Mutating a minibinder against a Nocardiopsis SH3 domain-containing protein

The target is an SH3 domain-containing protein from Nocardiopsis, possibly a single domain of it: MRILQGAGAAACAAVLAMAPVQAAQAGEPVCEQVASARDSTGATLWIETCDPYAVRAGGENLAPGATVVLREAGKGMYLAEATVAEGEDWAVTEYWSGYVGYGEDRPYGHVATVDIGDGNELILRDF

Its binding site consists mainly of strands, bordered by loops. The starting design is a 65-residue minibinder: GILKEITDEEIEELKNKFKDDEDAYVNIYKKTDDDGDSYEVAVFYDENDNILGAFISDGEEVEAL

Computed backbone of the complex, before any changes:
């Protein structure tokens, strides 16, 4: 499933490097970016899922101290987060692959957020 | 504060409003006001990042971020 959120997705070349051109090795997961967005400040946010199931989120051109948060779409359960380290302008969460506990092996979708300043958060949904 | 979400269906209806702007894009934001109330805003931009319009749930147009 792909979610189109703004033209900024096309400008995120570093995020697009995760395209599945490379053939998977035996036993390695196959991962692809399933959603992305770019804010007018230049900040980016993206979601990557894998087969076998795992998910992470990341962003680039982020403000110092900004935190990328990843939640599942159903009950909004927290999955992962990553904060921009000193001297960096990007963050990427660890992969999450757990069970959500409502009769499904994986969430039907995910929500990523990141603070972009002035009390505003950019929201990205992959559903 | 009460989070007022904007639905995918509302976003799709708003996209029809800007269908003639093929390079336009939309972002969704959570905005928290001074009273601690939060709501979602869909903000449409042209290719130069100028704001075309900002909308909350029910399609009401508001001032952007």
């Amino acid at each position: 499933m792909r979610i189109l959120q703004g033209a900024g997705a096309a400008a995120c070349a570093a995020v697009l490097a995760m395209a599945p051109v490379q053939a998977a090795q035996a036993g390695e997961p196959v991962c692809e970016q399933v959603a992305s967005a770019r804010d007018s400040t230049g900040a980016t946010l993206w979601i990557e899922t894998c087969d076998p199931y795992a998910v992470r989120a990341g962003g680039e051109n982020l403000a110092p101290g900004a935190t990328v948060v990843l939640r599942e779409a159903g009950k909004g359960m927290y999955l992962a987060e990553a904060t921009v380290a000193e001297g960096e302008d990007w963050a990427v969460t660890e992969y999450w692959s757990g069970y959500v506990g409502y009769g499904e092996d994986r969430p039907y979708g995910h929500v990523a957020t990141v603070d972009i300043g002035d009390g505003n958060e950019l929201i990205l949904r992959d559903f | 504060g009460i989070l007022k979400e904007i639905t995918d269906e509302e976003i799709e209806e708003l996209k029809n409003k800007f269908k003639d702007d093929e390079d336009a894009y939309v972002n969704i934001y959570k905005k928290t006001d001074d009273d601690g109330d939060s709501y979602e805003v869909a903000v449409f931009y042209d290719e130069n990042d100028n704001i075309l319009g900002a909308f909350i749930s029910d399609g009401e147009e508001v001032e952007a971020l």

The site combines hydrophobic target residues (Ile116, Leu122, Ile123) with charged ones (Arg38, Asp39, Glu121, Arg125). The binder's first strand pairs with a target strand, binder Ile28 and Lys30 making backbone hydrogen bonds to target Ile123 and Glu121, respectively. Every structure and binding outcome described here is computed, not measured. Each mutant is made from, and compared with, the best design so far, called the incumbent.

1. Asp8Glu/Asn27Thr/Tyr45Leu ranks far worse than the starting design. Originally, binder Asn27 hydrogen-bonds to the backbone of target Arg38 and rests against Leu122, binder Tyr45 lies on target Ser40, and binder Asp8 only grazes the site. The mutant cannot be placed on the target with confidence, and no single mutation can be blamed.

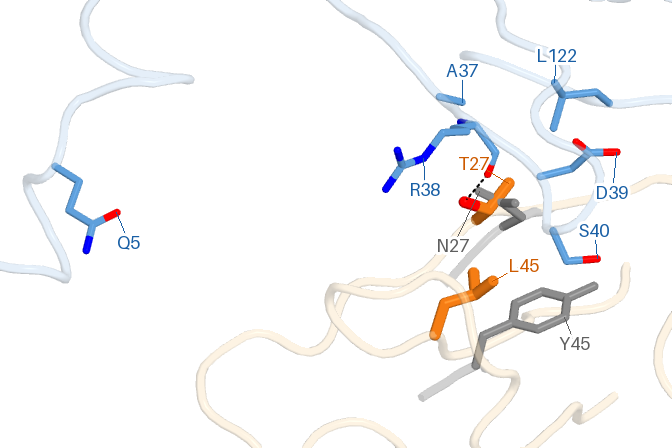
Asn27Thr and Tyr45Leu near target Arg38, Ser40 and Leu122, with old side chains in gray, new ones in orange and target residues in blue. The close-ups each come from a single predicted structure, whose polar contacts are dashed; some don't hold up in repeat predictions, and the text doesn't count them.

2. Asn27Asp is predicted to impair binding severely. On the binder's first strand, aspartate still touches target Leu122 but loses the hydrogen bond to the Arg38 backbone. It also brings a negative charge near target Asp39, a plausible source of the penalty.

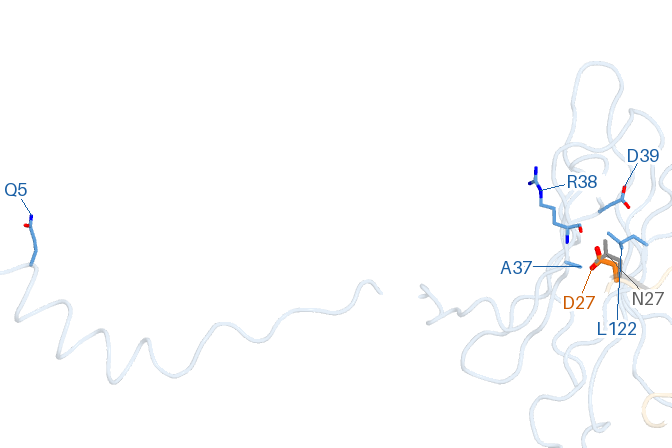
Asn27Asp beside target Arg38, Asp39 and Leu122.

3. Leu65Gln is expected to hurt binding. The binder's terminal leucine sits against target Asn120, whereas glutamine finds no lasting partner. The pose shifts and binder Lys31 gains a hydrogen bond to that asparagine, apparently too little to replace the leucine's packing.

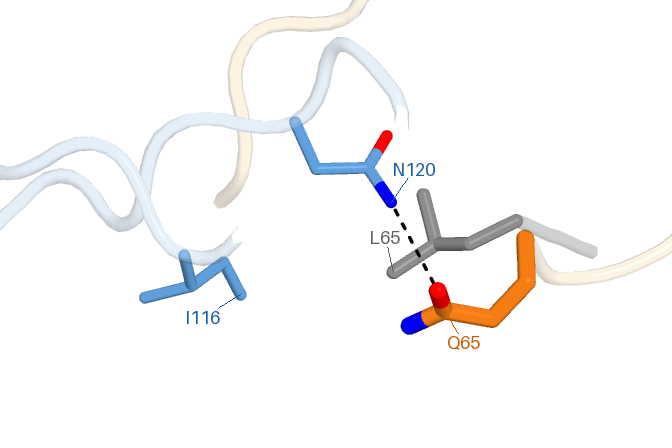
Leu65Gln with target Ile116 and Asn120.

4. Asn27Ala ranks about level with the incumbent and is not kept. Alanine cannot make the side-chain hydrogen bond, but in a shifted pose it touches target Asp39, while binder Tyr25 settles against target Arg38 and Asp39. These contacts may compensate. The tolerance of alanine suggests that aspartate's problem lies more in its charge than in the missing bond.

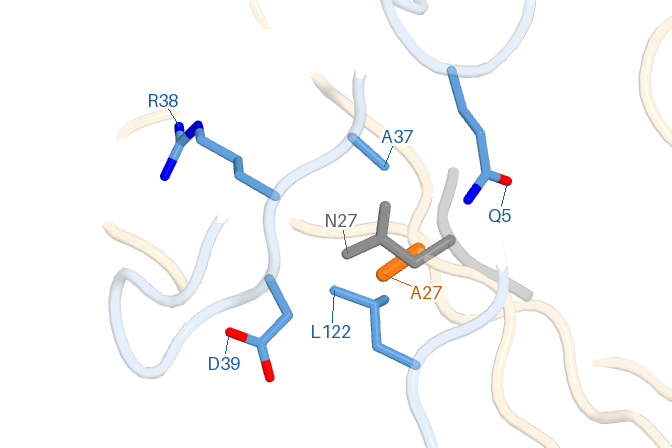
Asn27Ala near target Arg38, Asp39 and Leu122.

5. Lys30Asn/Lys31Phe/Glu40Ser is predicted to bind much worse. In the incumbent, binder Lys30 and the second-strand residue Glu40 both lean on target Ile123, and the glutamate forms a salt bridge with target Arg125. Binder Lys31 hardly reaches the target. No reliable pose emerges for the mutant, perhaps because two contacting side chains are shortened and neutralized together.

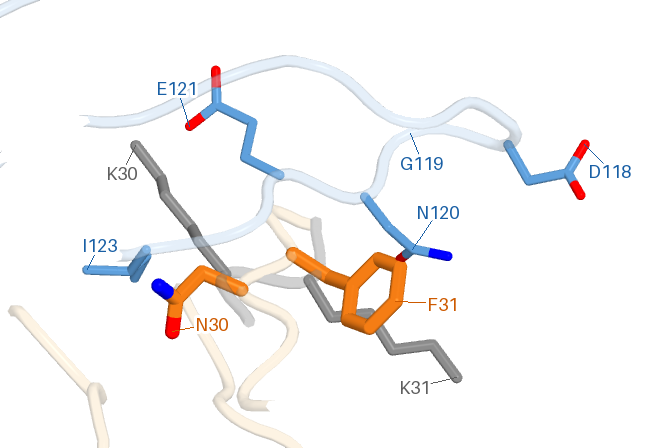
Lys30Asn and Lys31Phe, overlaid on the incumbent's pose, with target Asn120, Glu121 and Ile123.

6. With Lys15Ile/Lys30Ala/Glu40Asp, the design ranks far worse. Binder position 15, in the first helix, has no stable target contact to lose. Alanine removes most of the side chain that meets target Ile123, and aspartate keeps the charge facing target Arg125 but has less reach. Either could matter, though the modelled complex is too uncertain to tell.

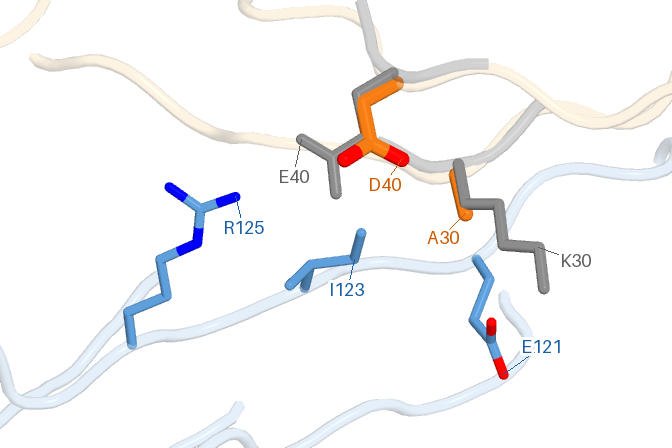
Lys30Ala and Glu40Asp with target Glu121, Ile123 and Arg125.

7. Ile6Trp/Tyr29Ile/Glu40Asp is predicted to diminish binding greatly. Binder Tyr29 ordinarily hydrogen-bonds to target Asp39 and nestles among target Ile116, Glu121 and Leu122, using a hydroxyl and ring that isoleucine lacks. The other mutations alter partners of target Arg125, which binder Ile6 engages through its backbone. Without a dependable pose, the loss of tyrosine is only one suspect.

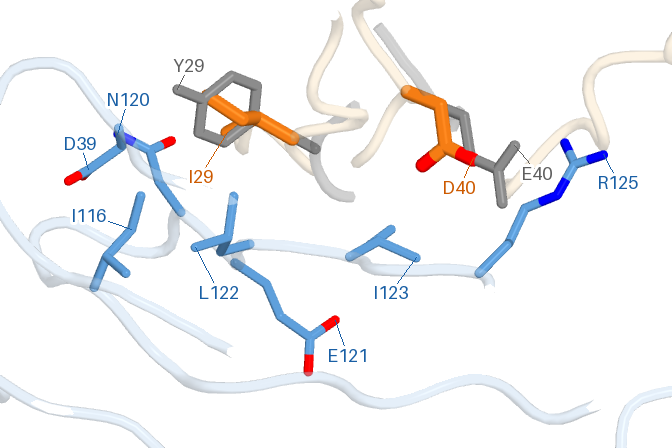
Tyr29Ile and Glu40Asp with target Asp39, Ile116, Leu122 and Arg125.

8. Ile28Leu is predicted to improve binding, and the mutant becomes the incumbent. This first-strand residue keeps its backbone hydrogen bond and packing with target Ile123, and now also reaches target Arg125. Moving the branch one carbon farther from the backbone seems to fit the same hydrophobic bulk more closely to this surface.

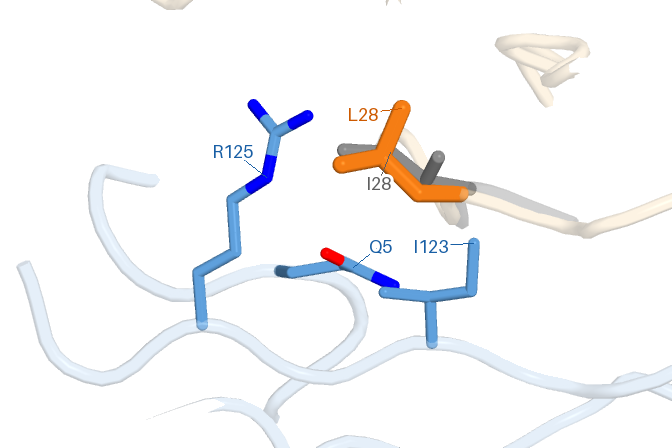
Ile28Leu beside target Ile123 and Arg125.

9. Glu40Leu ranks worse than the new incumbent. Leucine forfeits the salt bridge to target Arg125 and only brushes Ile123. Binder Ile6 also loses its hydrogen bond to that arginine, and binder Lys30 its contact with target Ile123. Glutamate thus appears to steady neighboring contacts as well as supplying a complementary charge.

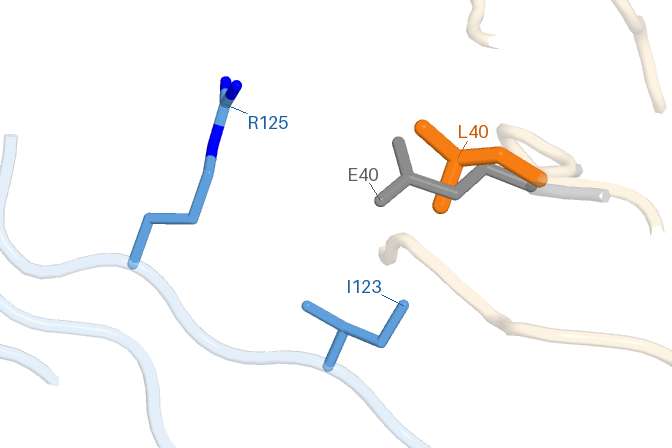
Glu40Leu facing target Ile123 and Arg125.

10. Glu22Lys/Glu40Arg/Leu65Gln is predicted to bind worse. Binder Arg40 puts a positive charge close to target Arg125, and binder Gln65 gives up the contact with target Asn120, while loop position 22 stays off the interface. The binder's Ile6 hydrogen bond and the packing of its Leu28 against target Ile123 also disappear. Repulsion probably contributes, but Leu65Gln is unfavorable even alone.

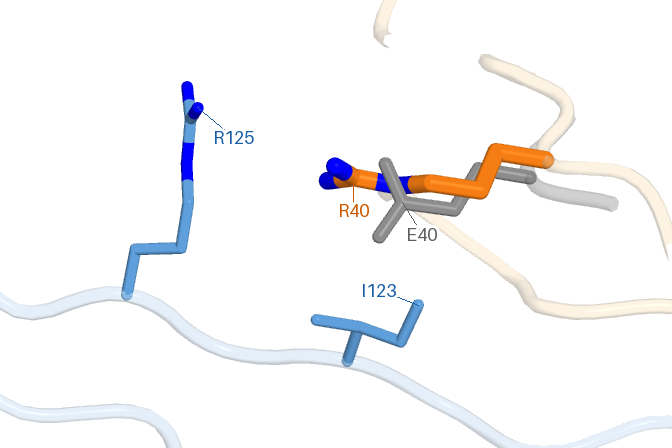
Glu40Arg with target Ile123 and Arg125.

11. Ile6Thr/Asp8Pro/Glu40Ala is expected to hurt binding badly. In the incumbent all three binder residues engage target Arg125: Ile6 through its backbone, and Asp8 and Glu40 through salt bridges. None of the replacements holds a steady contact, so dismantling this cluster is the likely cause.

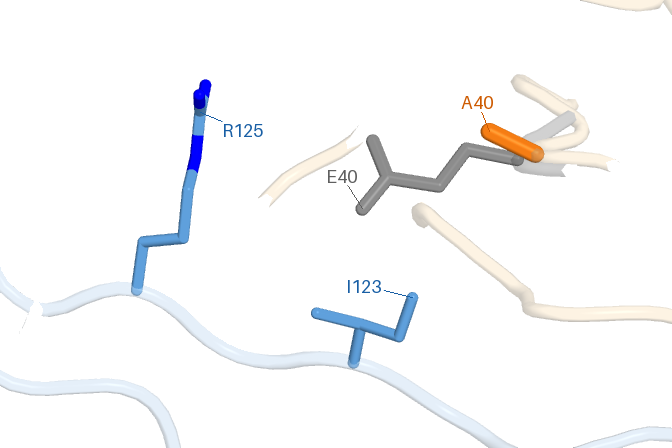
Glu40Ala near target Ile123 and Arg125.

12. Lys15Trp/Asn27Ser/Lys30His ranks much worse. Binder Trp15 reaches target Met1 and Ile3, binder Ser27 keeps the bond to the target Arg38 backbone but leaves Leu122, and binder His30 adds a hydrogen bond to target Glu121. Meanwhile, binder Asp8 loses its salt bridge and Leu28 its packing with target Arg125. Those losses may outweigh the gains, although the contacts do not clearly explain so large a drop.

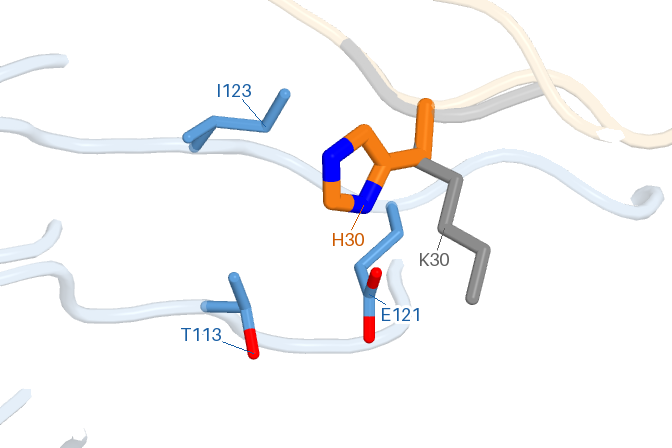
Lys30His with target Thr113, Glu121 and Ile123.

13. Phe18Val is predicted to diminish binding. Neither side chain at this position in the binder's first helix makes sustained contact with the target, yet binder Leu28 loses its packing against target Ile123. The effect is presumably indirect: the large ring may help support the fold behind the binding strand.

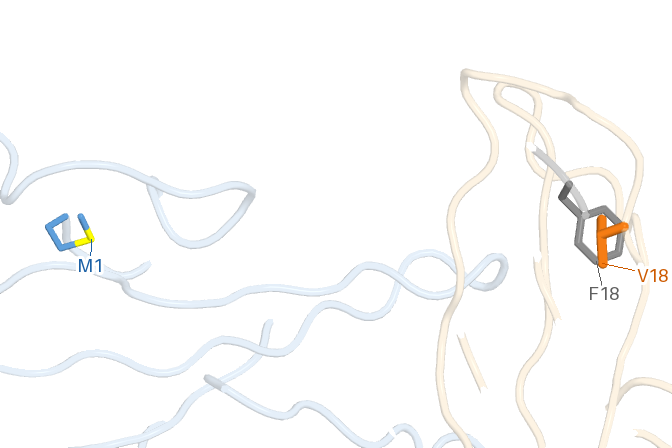
Phe18Val with target Met1.

14. Asn27Gln/Thr32Leu/Glu40Leu is predicted to bind far worse. Binder Gln27 retains the bond to the target Arg38 backbone and touches Ala37, while binder Leu32 meets target Gly119 and makes a backbone hydrogen bond to Asn120. The losses seen with Glu40Leu alone recur. The larger penalty suggests that one or both first-strand mutations add a cost despite their new contacts.

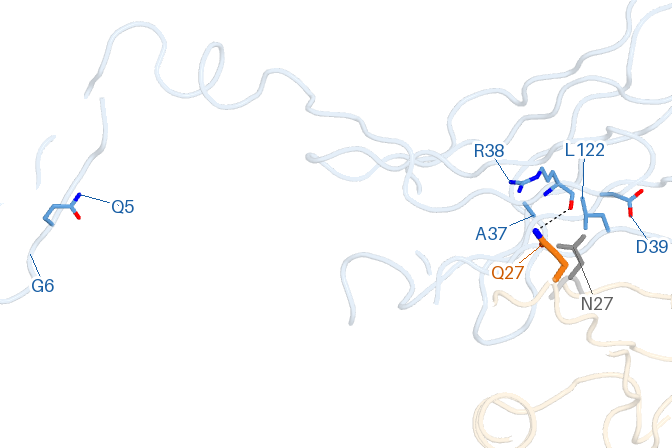
Asn27Gln near target Ala37, Arg38 and Leu122.

15. Ile6Leu/Ala24Glu/Leu28Pro is predicted to impair binding sharply. No trustworthy pose is found. Proline lacks a backbone amide hydrogen and suits strands poorly, so it may break the pairing of binder position 28 with target Ile123. Its effect cannot be separated from those of the two loop mutations.

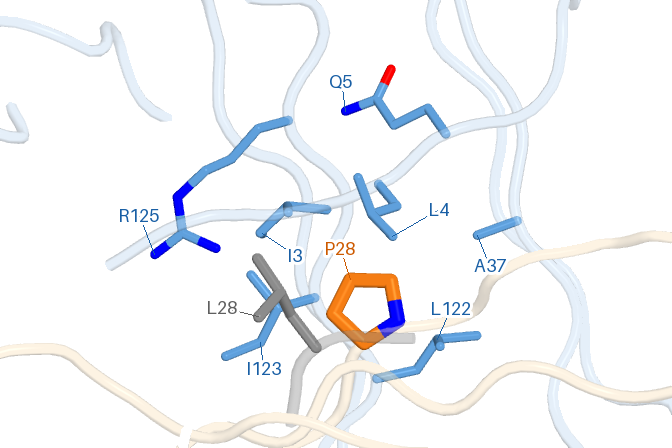
Leu28Pro with target Leu122, Ile123 and Arg125.

16. The Ala24Gln/Tyr29Trp/Thr32Asn mutant ranks far worse. Its placement on the target is uncertain. Binder Ala24 and Thr32 have little or no target contact in the incumbent, so suspicion falls on tryptophan, which is bulkier than tyrosine and has no hydroxyl to offer target Asp39. This remains an inference from a combined change.

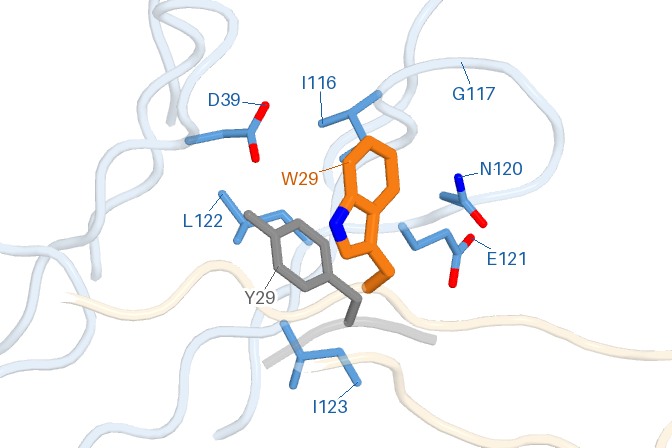
Tyr29Trp, overlaid on the incumbent's pose, with target Asp39, Ile116, Glu121 and Leu122.

17. Asp8Lys/Asn16Glu/Lys30Arg is predicted to boost binding, and all three mutations join Ile28Leu in the incumbent. Binder Arg30 preserves the backbone bond to target Glu121 and the packing against Ile123, and adds a salt bridge to that glutamate. Binder position 8 trades its salt bridge with target Arg125 for contact with Phe127, while binder Glu16 stays off the interface. The pairing of arginine's guanidinium group with a carboxylate is an attractive explanation, but no mutant isolates it.

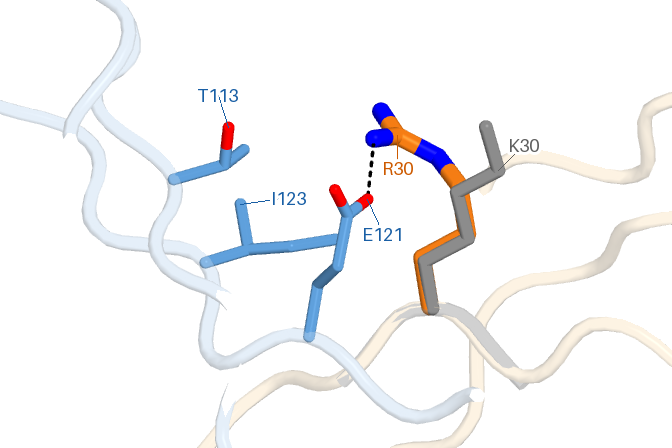
Lys30Arg with target Thr113, Glu121 and Ile123.

18. Asn27Ser is predicted to leave binding essentially unchanged, so the incumbent stands. Serine keeps the hydrogen bond to the target Arg38 backbone but not the contact with Leu122. Binder Tyr25 now rests against that arginine instead of hydrogen-bonding to it, and binder Ile6 and Leu28 lose contacts with target Arg125 at no evident cost. The large drop in mutant 12 therefore probably involves its other mutations.

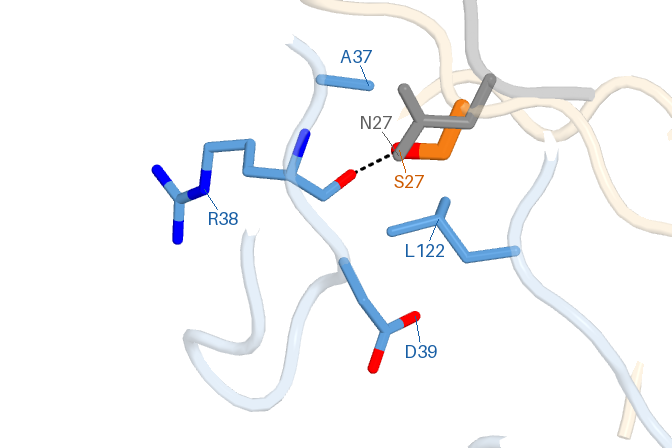
Asn27Ser beside target Arg38, Asp39 and Leu122.

19. Ile6Leu/Glu16Asn/Asn48Asp ranks worse. Binder Leu6 maintains the backbone hydrogen bond to target Arg125, and binder positions 16 and 48 have no persistent target contact before or after. Binder Tyr25 loses its hydrogen bond to target Arg38, but that also happens without penalty in mutant 18, so the contacts leave this result unexplained.

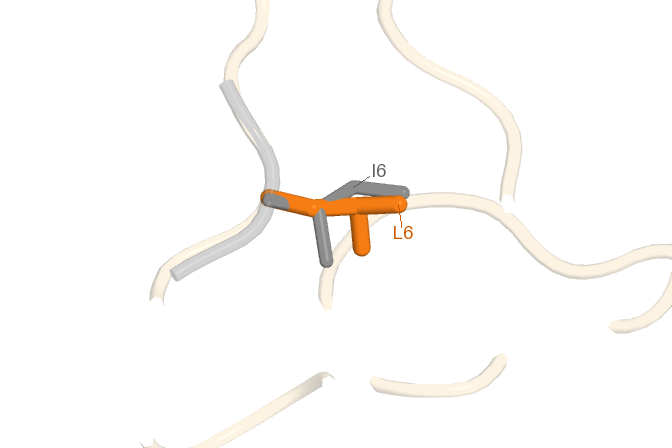
Ile6Leu, with the old binder overlaid on the new pose and no target residue near enough to draw.

The best design overall is mutant 17, which carries Asp8Lys/Asn16Glu/Ile28Leu/Lys30Arg, ranks far better than the start and has a confidently predicted interface: GILKEITKEEIEELKEKFKDDEDAYVNLYRKTDDDGDSYEVAVFYDENDNILGAFISDGEEVEAL

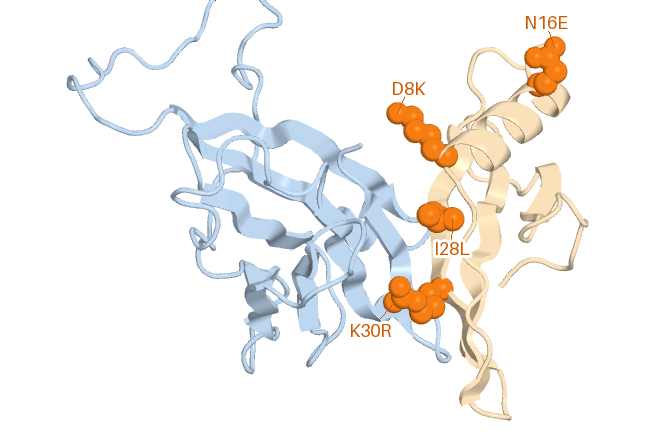
The final complex, with the target in pale blue, the binder in pale orange and the side chains that differ from the start as orange spheres.

For this target, the predictions favor a binder strand whose positions 28, 30 and 32 pair through the backbone with target Ile123, Glu121 and Gly119. Leucine is preferred to isoleucine at binder position 28, the only gain traced to a single mutation. Arginine at binder position 30 appears to suit target Glu121, and tyrosine at 29 spans target Asp39 and the hydrophobic Ile116 and Leu122, though both preferences rest on combined mutations. Beyond this strand, the predictions favor glutamate at binder position 40, opposite target Arg125, and leucine at 65, against target Asn120. Binder Tyr25, Asn27 and Asp49 engage target Arg38, with position 27 also accepting alanine or serine.

The predictions disfavor aspartate at binder position 27, loss of the glutamate at 40, glutamine at 65, and valine in place of Phe18, even though that residue makes no steady target contact. Proline in the pairing strand is probably best avoided too. Extra contacts at the edges are not expected to make up for disrupting those around target Ile123 and Arg125.